The target is the bacterial phosphohistidine phosphatase SixA: MRELYLLRHAKSSWDDPALADHDRPLSGRGERAAPLMGRYMAEQGLFPDHVLVSPARRTRRTWKLLASELGQGYSEAEFHDDIYNASADRLLTLLRQVPDDVARVLLVGHNPGLEDLASSLADEDSDADAAARMREKYPTAALACFEVQEQWSALDHGTACLTRFVVPRALEMDAE

The starting binder is a 112-residue nanobody: EVQLVESGGGLVQAGGSLRLSCVASGIDFGMKAVAWYRQPPGNERDWVATIDPVETFYADSVKGRFTVSRDNAKNTLYLQMNSLEPEDTATYYCWDHEREIWGQGTLVTVSS

Computed backbone of the complex, before any changes:
């Protein structure tokens, strides 16, 4: 059984209009949401053994905060330029290159490619409520968890079962 | 309240050129990171190019043939497409990263 975790980066700041998009930092809300999602993953036993991260500042920072909560090092991730500005097809191509003996993959990326990929992967056996919420909105720091039945090289449209879709606001309400 | 409207699509012969426009309405200014995507008939949406305040980025399949630019005073994003090939046939969409909205799309058909 293989598992795929698709995490959208945490909320970034638009306060400095002169910054390159690649260099945008997380907002204060994003700085709080990323560790919250990391604690959720740790509590649920969702520990990736292969981590793919866009090199943008917001995705790198999201991973750093997440990794701390998972007890993992920042440098355990692979940083791929291909994830930045990636369409769903580009992300799928990258995932198909993961060695088939890898059990649990985390990808930290960007919309619209990430939400398009997640929607494309979800099969008819997916959790109906999770799939509906995911297709309605894939907010920053949202996590989609899939069970992958076949090899990574065979990953394609409708070949993964969406089991969870978790957003940081739902966890904030529970923590109150 | 922000809307993106693409225009400039049409039928063109292979080797030809087109210029697409994407006009933002409902704001005075704020297109900071914007992109072009395209959806070939029967296929998923593909990334084409992105522009932000500092630099531009292109998909390998269009690099050297397409140029993205913008006019911030007019809230308009442009895509200059040269040396068009039949594989460039698609509906072209603009995307605003901050507001996470799509335009309506403009169809480009490249005939051989």
């Amino acid at each position: 059984m293989r598992e795929l975790y698709l995490l959208r980066h945490a909320k970034s700041s638009w306060d400095d209009p002169a910054l390159a998009d690649h260099d945008r930092p997380l907002s204060g809300r994003g700085e709080r949401a990323a560790p919250l999602m990391g604690r959720y993953m740790a509590e649920q036993g969702l520990f990736p053994d292969h981590v793919l991260v866009s090199p943008a500042r917001r995705t790198r920072r999201t991973w750093k905060l997440l990794a701390s909560e998972l007890g993992q090092g920042y440098s355990e991730a692979e940083f791929h330029d291909d994830i930045y500005n990636a369409s769903a097809d580009r992300l799928l191509t990258l995932l198909r290159q993961v060695p088939d003996d890898v059990a649990r993959v985390l990808l930290v990326g960007h919309n619209p490619g990430l939400e398009d990929l997640a929607s494309s992967l979800a099969d008819e056996d997916s959790d109906a409520d999770a799939a509906a919420r995911m297709r309605e909105k894939y907010p920053t720091a949202a996590l989609a968890c899939f069970e992958v039945q076949e090899q990574w090289s065979a990953l394609d449209h409708g070949t993964a079962c969406l089991t969870r879709f978790v957003v940081p606001r739902a966890l904030e309400m529970d923590a109150e | 309240e922000v809307q993106l409207v693409e225009s400039g699509g049409g039928l063109v012969q292979a080797g030809g050129s087109l210029r697409l426009s994407c006009v933002a309405s409902g704001i005075d200014f704020g297109m900071k990171a914007v992109a072009w995507y395209r959806q070939p008939p029967g296929n998923e949406r593909d990334w084409v190019a992105t522009i932000d305040p500092v630099e531009t980025f292109y998909a390998d399949s269009v690099k050297g043939r397409f140029t993205v630019s913008r006019d911030n005073a007019k809230n308009t994003l442009y895509l200059q497409m040269n040396s068009l090939e039949p594989e460039d046939t698609a509906t072209y969409y603009c995307w605003d990263h901050e507001r996470e909205i799509w335009g309506q799309g403009t169809l480009v058909t490249v005939s051989s």

Residues are numbered sequentially along each chain, so the nanobody does not follow an antibody numbering scheme. All structures here are predictions, and every effect on binding is computed from them rather than measured.

Much of the site is made of target loops. In the starting model, target W14, P17, A20 and D21 meet the binder's CDRs: K32 and A33 in CDR1, D52 and V54 in CDR2, and H97 and E98 in CDR3. Target Y84 and N85 lie against binder W47, T50 and F57, while target P112, in a helix, is covered by binder Y37, W95 and W102. Binder E100 forms a salt bridge with target R8. Each step modifies the running best, which at first is this starting design.

Step 1 makes the swaps K32M and H97W, and is predicted to improve binding. M32 rests on target W14 and P17 as the lysine did, but without a charge. H97 touched only target W14, whereas W97 also reaches D21, R58, Y84 and N85, and binder P53 now meets target A18. The larger ring's reach is a plausible source of the gain, though the swaps are not tested separately. Both carry forward.

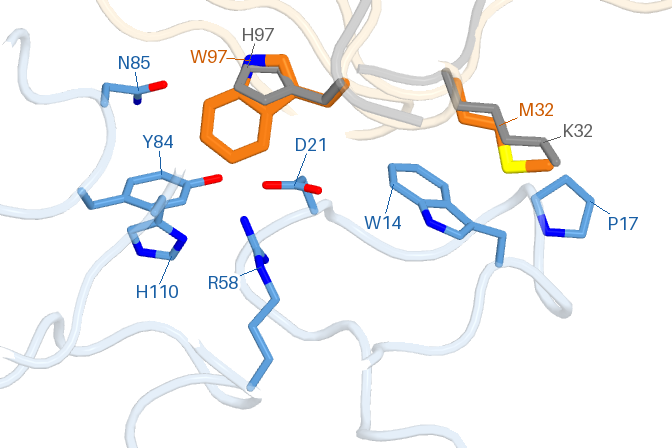
H97W and K32M with target W14, P17, D21, R58, Y84 and N85, showing old side chains in gray, new ones in orange and target residues in blue. In every panel, a dashed line is a polar contact in that particular model; only those that persist from model to model count as bonds in the text.

Step 2 combines T50H, V54M and W97T, which is computed to be strongly unfavorable. The small T97 only grazes target W14 and D21, giving up the tryptophan's broad contact. H50 trades a hydrogen bond to target N85 for packing against D21, and M54 stays on target A20. Binder M31 also replaces M32 against target P17. Lost packing at 97 probably contributes, and the running best is unchanged.

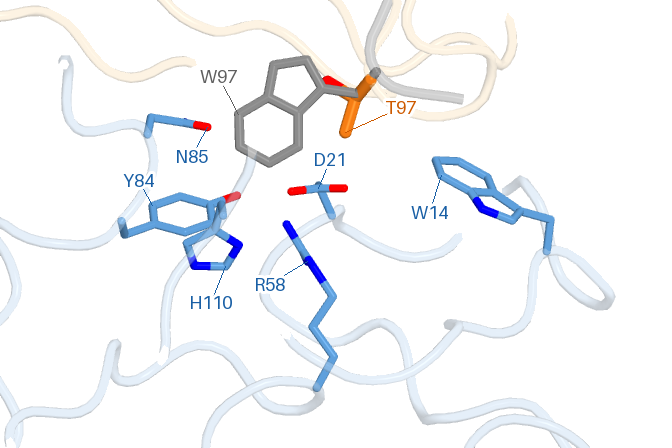
W97T with target W14, D21, R58, Y84 and N85.

Step 3 tries E55G, F57S and W97D, and is expected to hurt badly. The variant has no reliable docked position, so its contacts cannot be read. E55 hardly touched target A20, but the other swaps remove the ring lying on target Y84 and the ring spanning W14 to N85. Losing both may be too much.

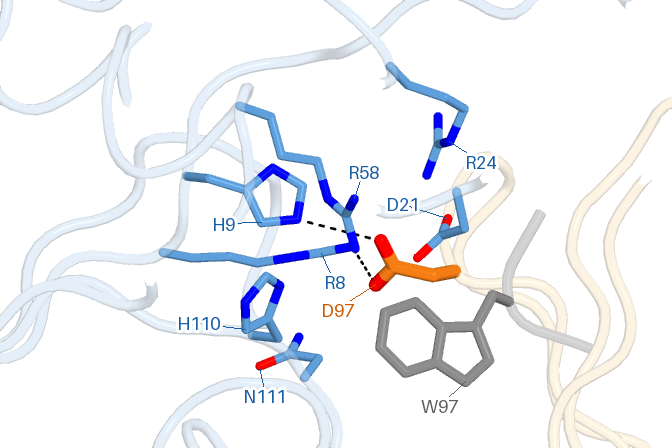
W97D with target R8, D21, R24, R58 and H110.

In step 4, T50Y and E100Y are predicted to be very harmful. Again the binder cannot be placed with confidence. The original side chains supplied a hydrogen bond to target N85 and the salt bridge to target R8. Tyrosine cannot replace the charge at 100 and may be too bulky at 50.

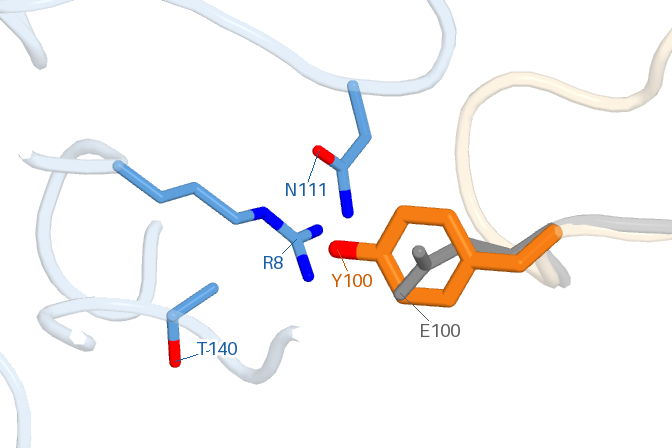
E100Y, overlaid on the earlier design's pose, with target R8, N111 and T140.

Step 5 pairs T50Y with E98H and is predicted to impair binding severely. E98 lay against target W14, but there is no trustworthy pose to show what histidine does there. Every variant with a ring at 50 has fared poorly, which suggests limited room near target N85, although each carried other swaps too.

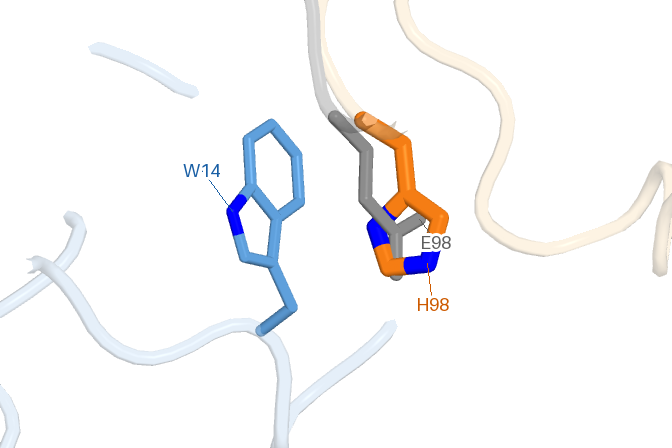
E98H, overlaid on the earlier design's pose, with target W14.

Step 6 introduces M32K, W97D and E98K, a set computed to be highly unfavorable. Both lysines keep their predecessors' contacts, with target W14 and P17 at 32 and W14 at 98. D97 still touches target W14 and gains a salt bridge to R24, but it sits near the negative D21 and loses the tryptophan's wider packing. The new ion pair may not repay those costs.

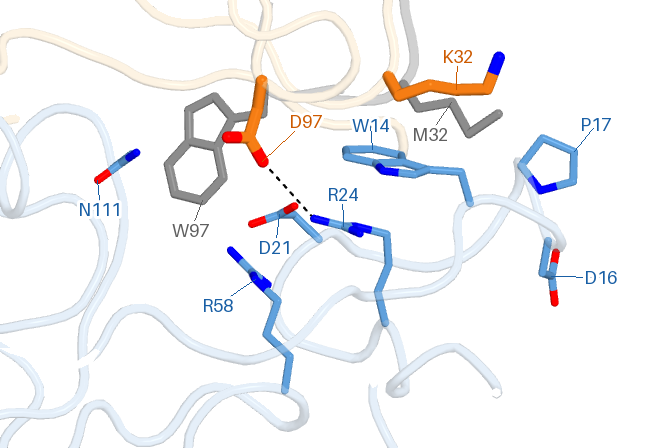
W97D and M32K with target W14, P17, D21, R24 and R58.

With M32A and F57Q, step 7 is predicted to be deleterious. Alanine at 32 no longer holds target W14 and P17, and Q57 exchanges packing on target Y84 for a hydrogen bond to N85. Binder P53 also leaves target A18, and binder W97 leaves target R58. Position 32 seems to need enough length to reach its patch, and the step 1 design remains the running best.

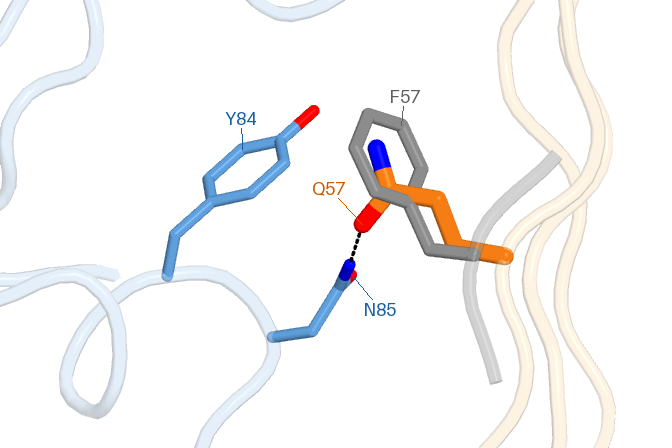
F57Q with target Y84 and N85.

Step 8 brings in A33P, W97M and E98K, and is predicted to be beneficial. P33 lies on target W14 and D21 as alanine did, and K98 stays on W14. M97 keeps only target W14 and D21. Elsewhere, framework R45 gains a salt bridge to target E115, while binder T50 loses its bond to target N85.

The contacts alone do not explain this gain, but the tryptophan's reach is evidently dispensable in this combination. Proline may stiffen CDR1, flexible methionine may fit more easily, and lysine may suit a target loop bearing acidic residues. All three swaps join the running best.

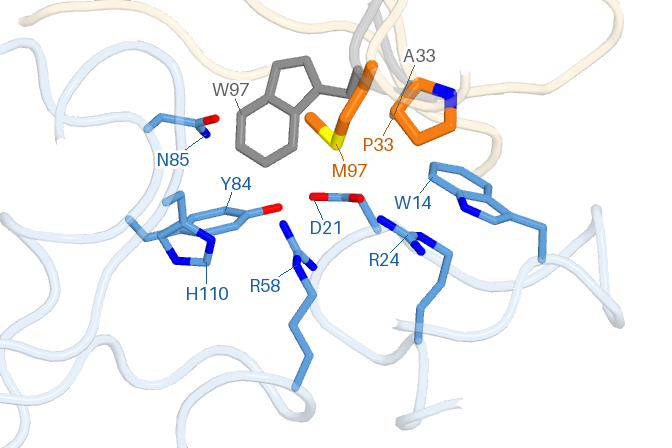
W97M and A33P with target W14, D21, R58, Y84 and N85.

Step 9 changes CDR2 with E55Q and F57L, and is expected to help. Neither residue at 55 makes a lasting target contact, and L57 only brushes target Y84 and N85, where phenylalanine packed against Y84. The hydrogen bond from binder T50 to target N85 returns. The benefit may be indirect, from a better-seated CDR2 or less negative charge near an acidic loop. Both swaps are kept.

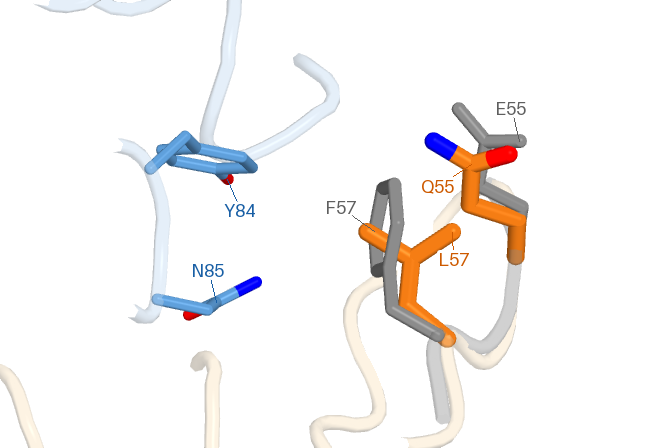
F57L and E55Q with target Y84 and N85.

In step 10, P53Q and E100Y are predicted to impair binding. P53 lay against target A18 and L19, and glutamine keeps only A18. Y100 gives up the salt bridge to target R8, instead packing against N111 and hydrogen bonding to N111 and E115. Meanwhile binder M97 comes off target W14 and D21, and binder T50 loses target N85. The new local contacts apparently fail to offset these losses, so the step 9 design stays.

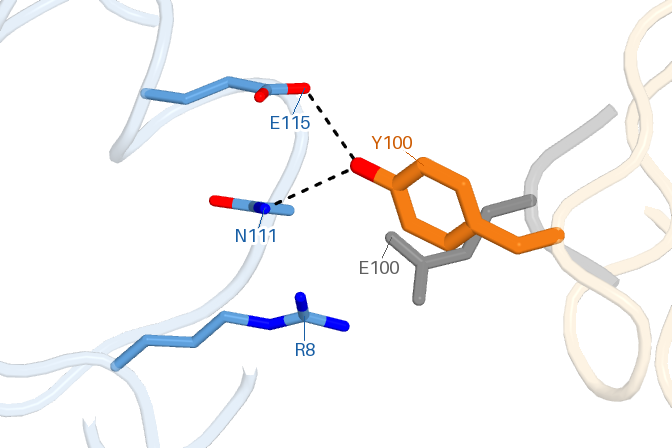
E100Y with target R8, N111 and E115.

Step 11 tests D52Y with L57Y, and is computed to be very unfavorable. No dependable pose emerges. D52 had been tucked against target A20 and D21, hydrogen bonding to the D21 backbone, while L57 contributed little direct contact. That makes 52 the likelier culprit, since a large ring could hardly reproduce such close geometry.

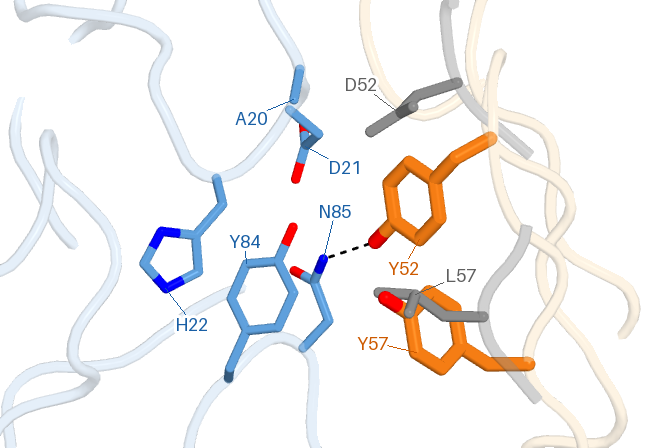
D52Y and L57Y with target A20, D21, H22, Y84 and N85.

Step 12 uses D52E with L57Y, and is predicted to be strongly deleterious. E52 keeps the packing and the backbone hydrogen bond, but its charge now lies close to that of target D21. Y57 finds no stable partner. Binder E44 gains target A88, yet binder D46, T50 and V54 lose target S87, N85 and A20, respectively. One extra methylene may be enough to shift the interface, although Y57 could share the blame.

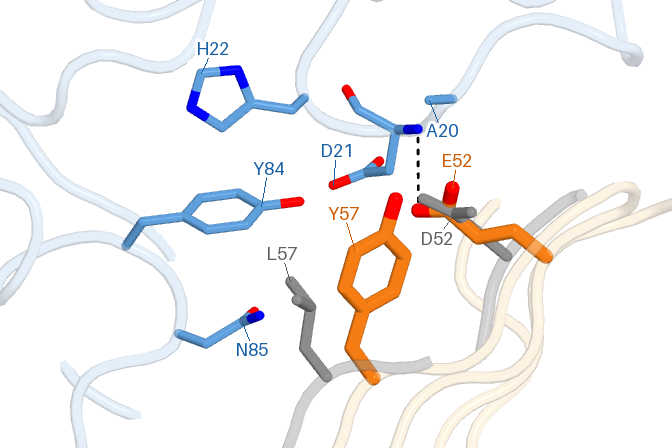
D52E and L57Y with target A20, D21, H22, Y84 and N85.

D52Y and P53T make up step 13, which is expected to hurt considerably. Y52 touches target D21 and hydrogen bonds to N85, but loses A20 and the D21 backbone bond. T53 bonds to the backbone of target P17 instead of resting on A18 and L19. Binder P33 loses target D21, and the hydrogen bonds from binder D46 and T50 disappear. The replacement bonds seem a poor substitute for the original fit.

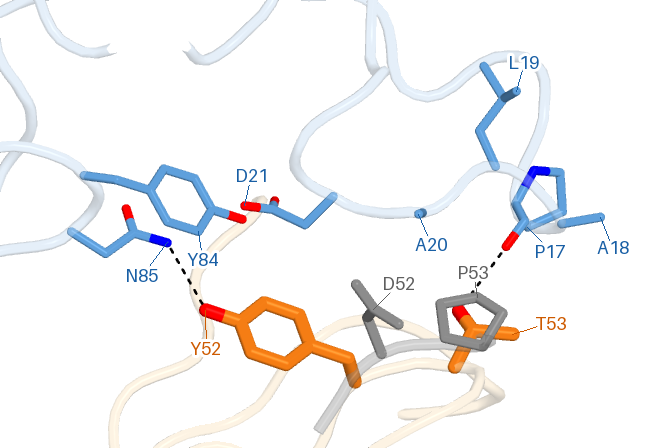
D52Y and P53T with target P17, A18, L19, A20, D21 and N85.

Step 14 applies P33V, D52G and V54S, and is predicted to impair binding greatly. G52 has no persistent contact, and V33 keeps target W14 but not D21. S54 moves from target A20 to A18, bonding to the backbones of A18 and L19. Around them, binder M31 and P53 meet target P17 and binder Q55 meets target A20, while binder M32, T50 and P53 lose target W14, N85 and A18, respectively. The loops appear to slide, perhaps because D52 no longer anchors them.

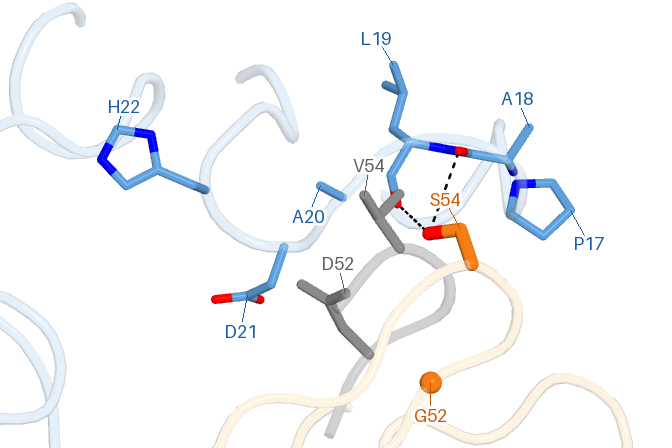
V54S and D52G with target P17, A18, L19, A20 and D21.

In step 15, M32K, P53G and M97Q are computed to be markedly unfavorable. K32 holds target W14 but not P17, and G53 loses the proline's packing. Q97 hydrogen bonds to target D21 in place of packing against W14 and D21. Binder D46, T50 and V54 lose their partners too. Each swap removes nonpolar contact from the same target loop, a likely reason for the drop.

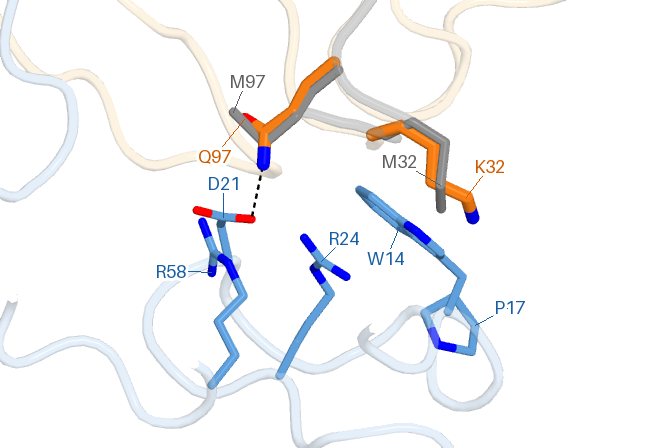
M97Q and M32K with target W14, P17, D21, R24 and R58.

Step 16 makes V54D and L57I, and is predicted to be very harmful. Valine sat against the methyl group of target A20, which aspartate scarcely reaches, and I57 has no consistent contact. Binder D46 loses target S87, and binder M97 loses target W14. A carboxylate is probably a poor match for a nonpolar spot next to target D21, though the effect of I57 is not isolated.

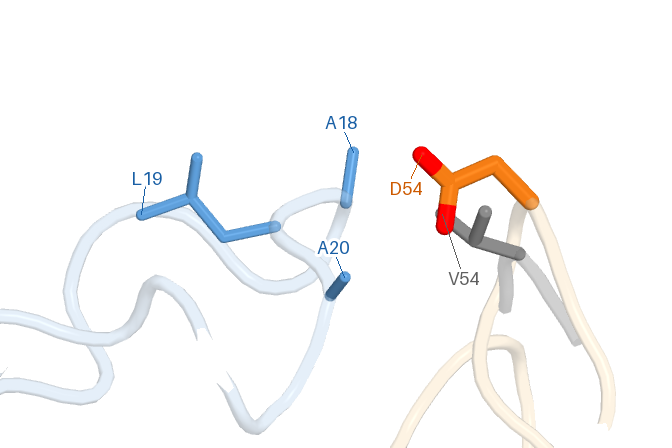
V54D with target A18, L19 and A20.

Step 17 combines P33L and D52N, with a strongly deleterious predicted effect. The complex is too uncertain to assign contacts. Both original residues pressed on target D21, so leucine may crowd that spot, and asparagine may not reproduce the aspartate's backbone hydrogen bond despite its similar size.

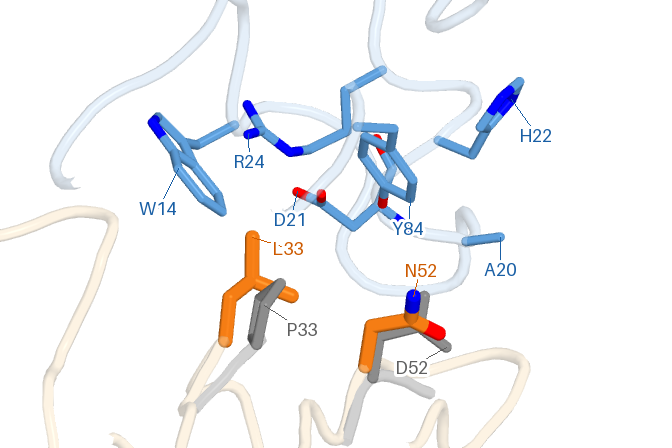
P33L and D52N, overlaid on the earlier design's pose, with target W14, A20, D21 and H22.

In step 18, M32F and K98E are expected to hurt. F32 still lies on target W14 and P17, and E98 still touches W14, but binder D46 and T50 lose their hydrogen bonds to target S87 and N85. The local contacts offer no clear explanation. A rigid ring could shift the binder, or the charge reversal could matter, and neither swap is kept.

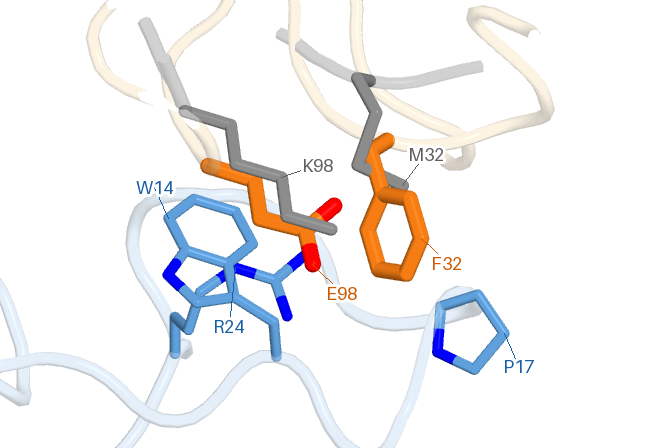
M32F and K98E with target W14, P17 and R24.

The overall best is the step 9 design, which differs from the start by K32M, A33P, E55Q, F57L, H97M and E98K. It is predicted to bind far better than the starting nanobody, and its interface is modelled with confidence.

Its sequence is: EVQLVESGGGLVQAGGSLRLSCVASGIDFGMMPVAWYRQPPGNERDWVATIDPVQTLYADSVKGRFTVSRDNAKNTLYLQMNSLEPEDTATYYCWDMKREIWGQGTLVTVSS

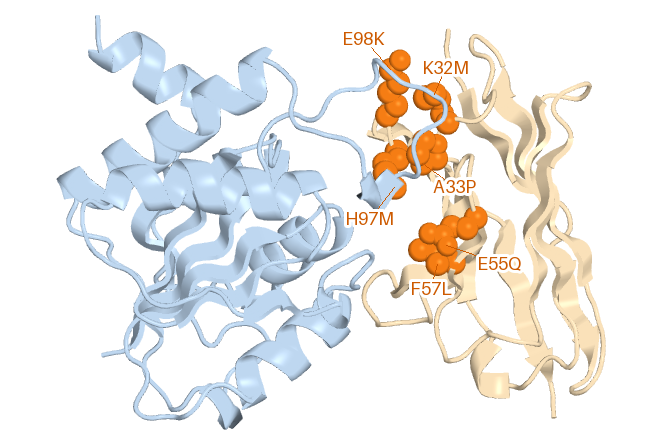
The whole final complex, with the target in pale blue, the binder in pale orange and side chains that differ from the start as orange spheres.

For this target, the predictions favor a close, largely nonpolar fit around the stretch from W14 to D21. On the binder, that means methionine at 32 and 97, proline at 33 and 53, valine at 54, and lysine at 98 lying against target W14. They also favor aspartate at 52, bonded to the backbone of target D21: every variant that replaces it is predicted to be far worse. Since swaps always came in groups, these preferences are inferred from combinations.

The rest of the modelled interface relies on binder aromatics Y37, W95 and W102 around target P112, and on binder W47 and the small, polar T50 at target N85. Salt bridges join binder E100 to target R8 and binder R45 to target E115 and D116, while binder E44 and D46 hydrogen bond to target S120 and S87. Binder Q55 and L57 fit in with little direct contact.

The predictions disfavor designs with rings at 50, small or polar side chains at 97, an acid at 54, or tyrosine in place of E100. They also argue against accepting a new hydrogen bond or salt bridge at the expense of packing on the target's W14 loop.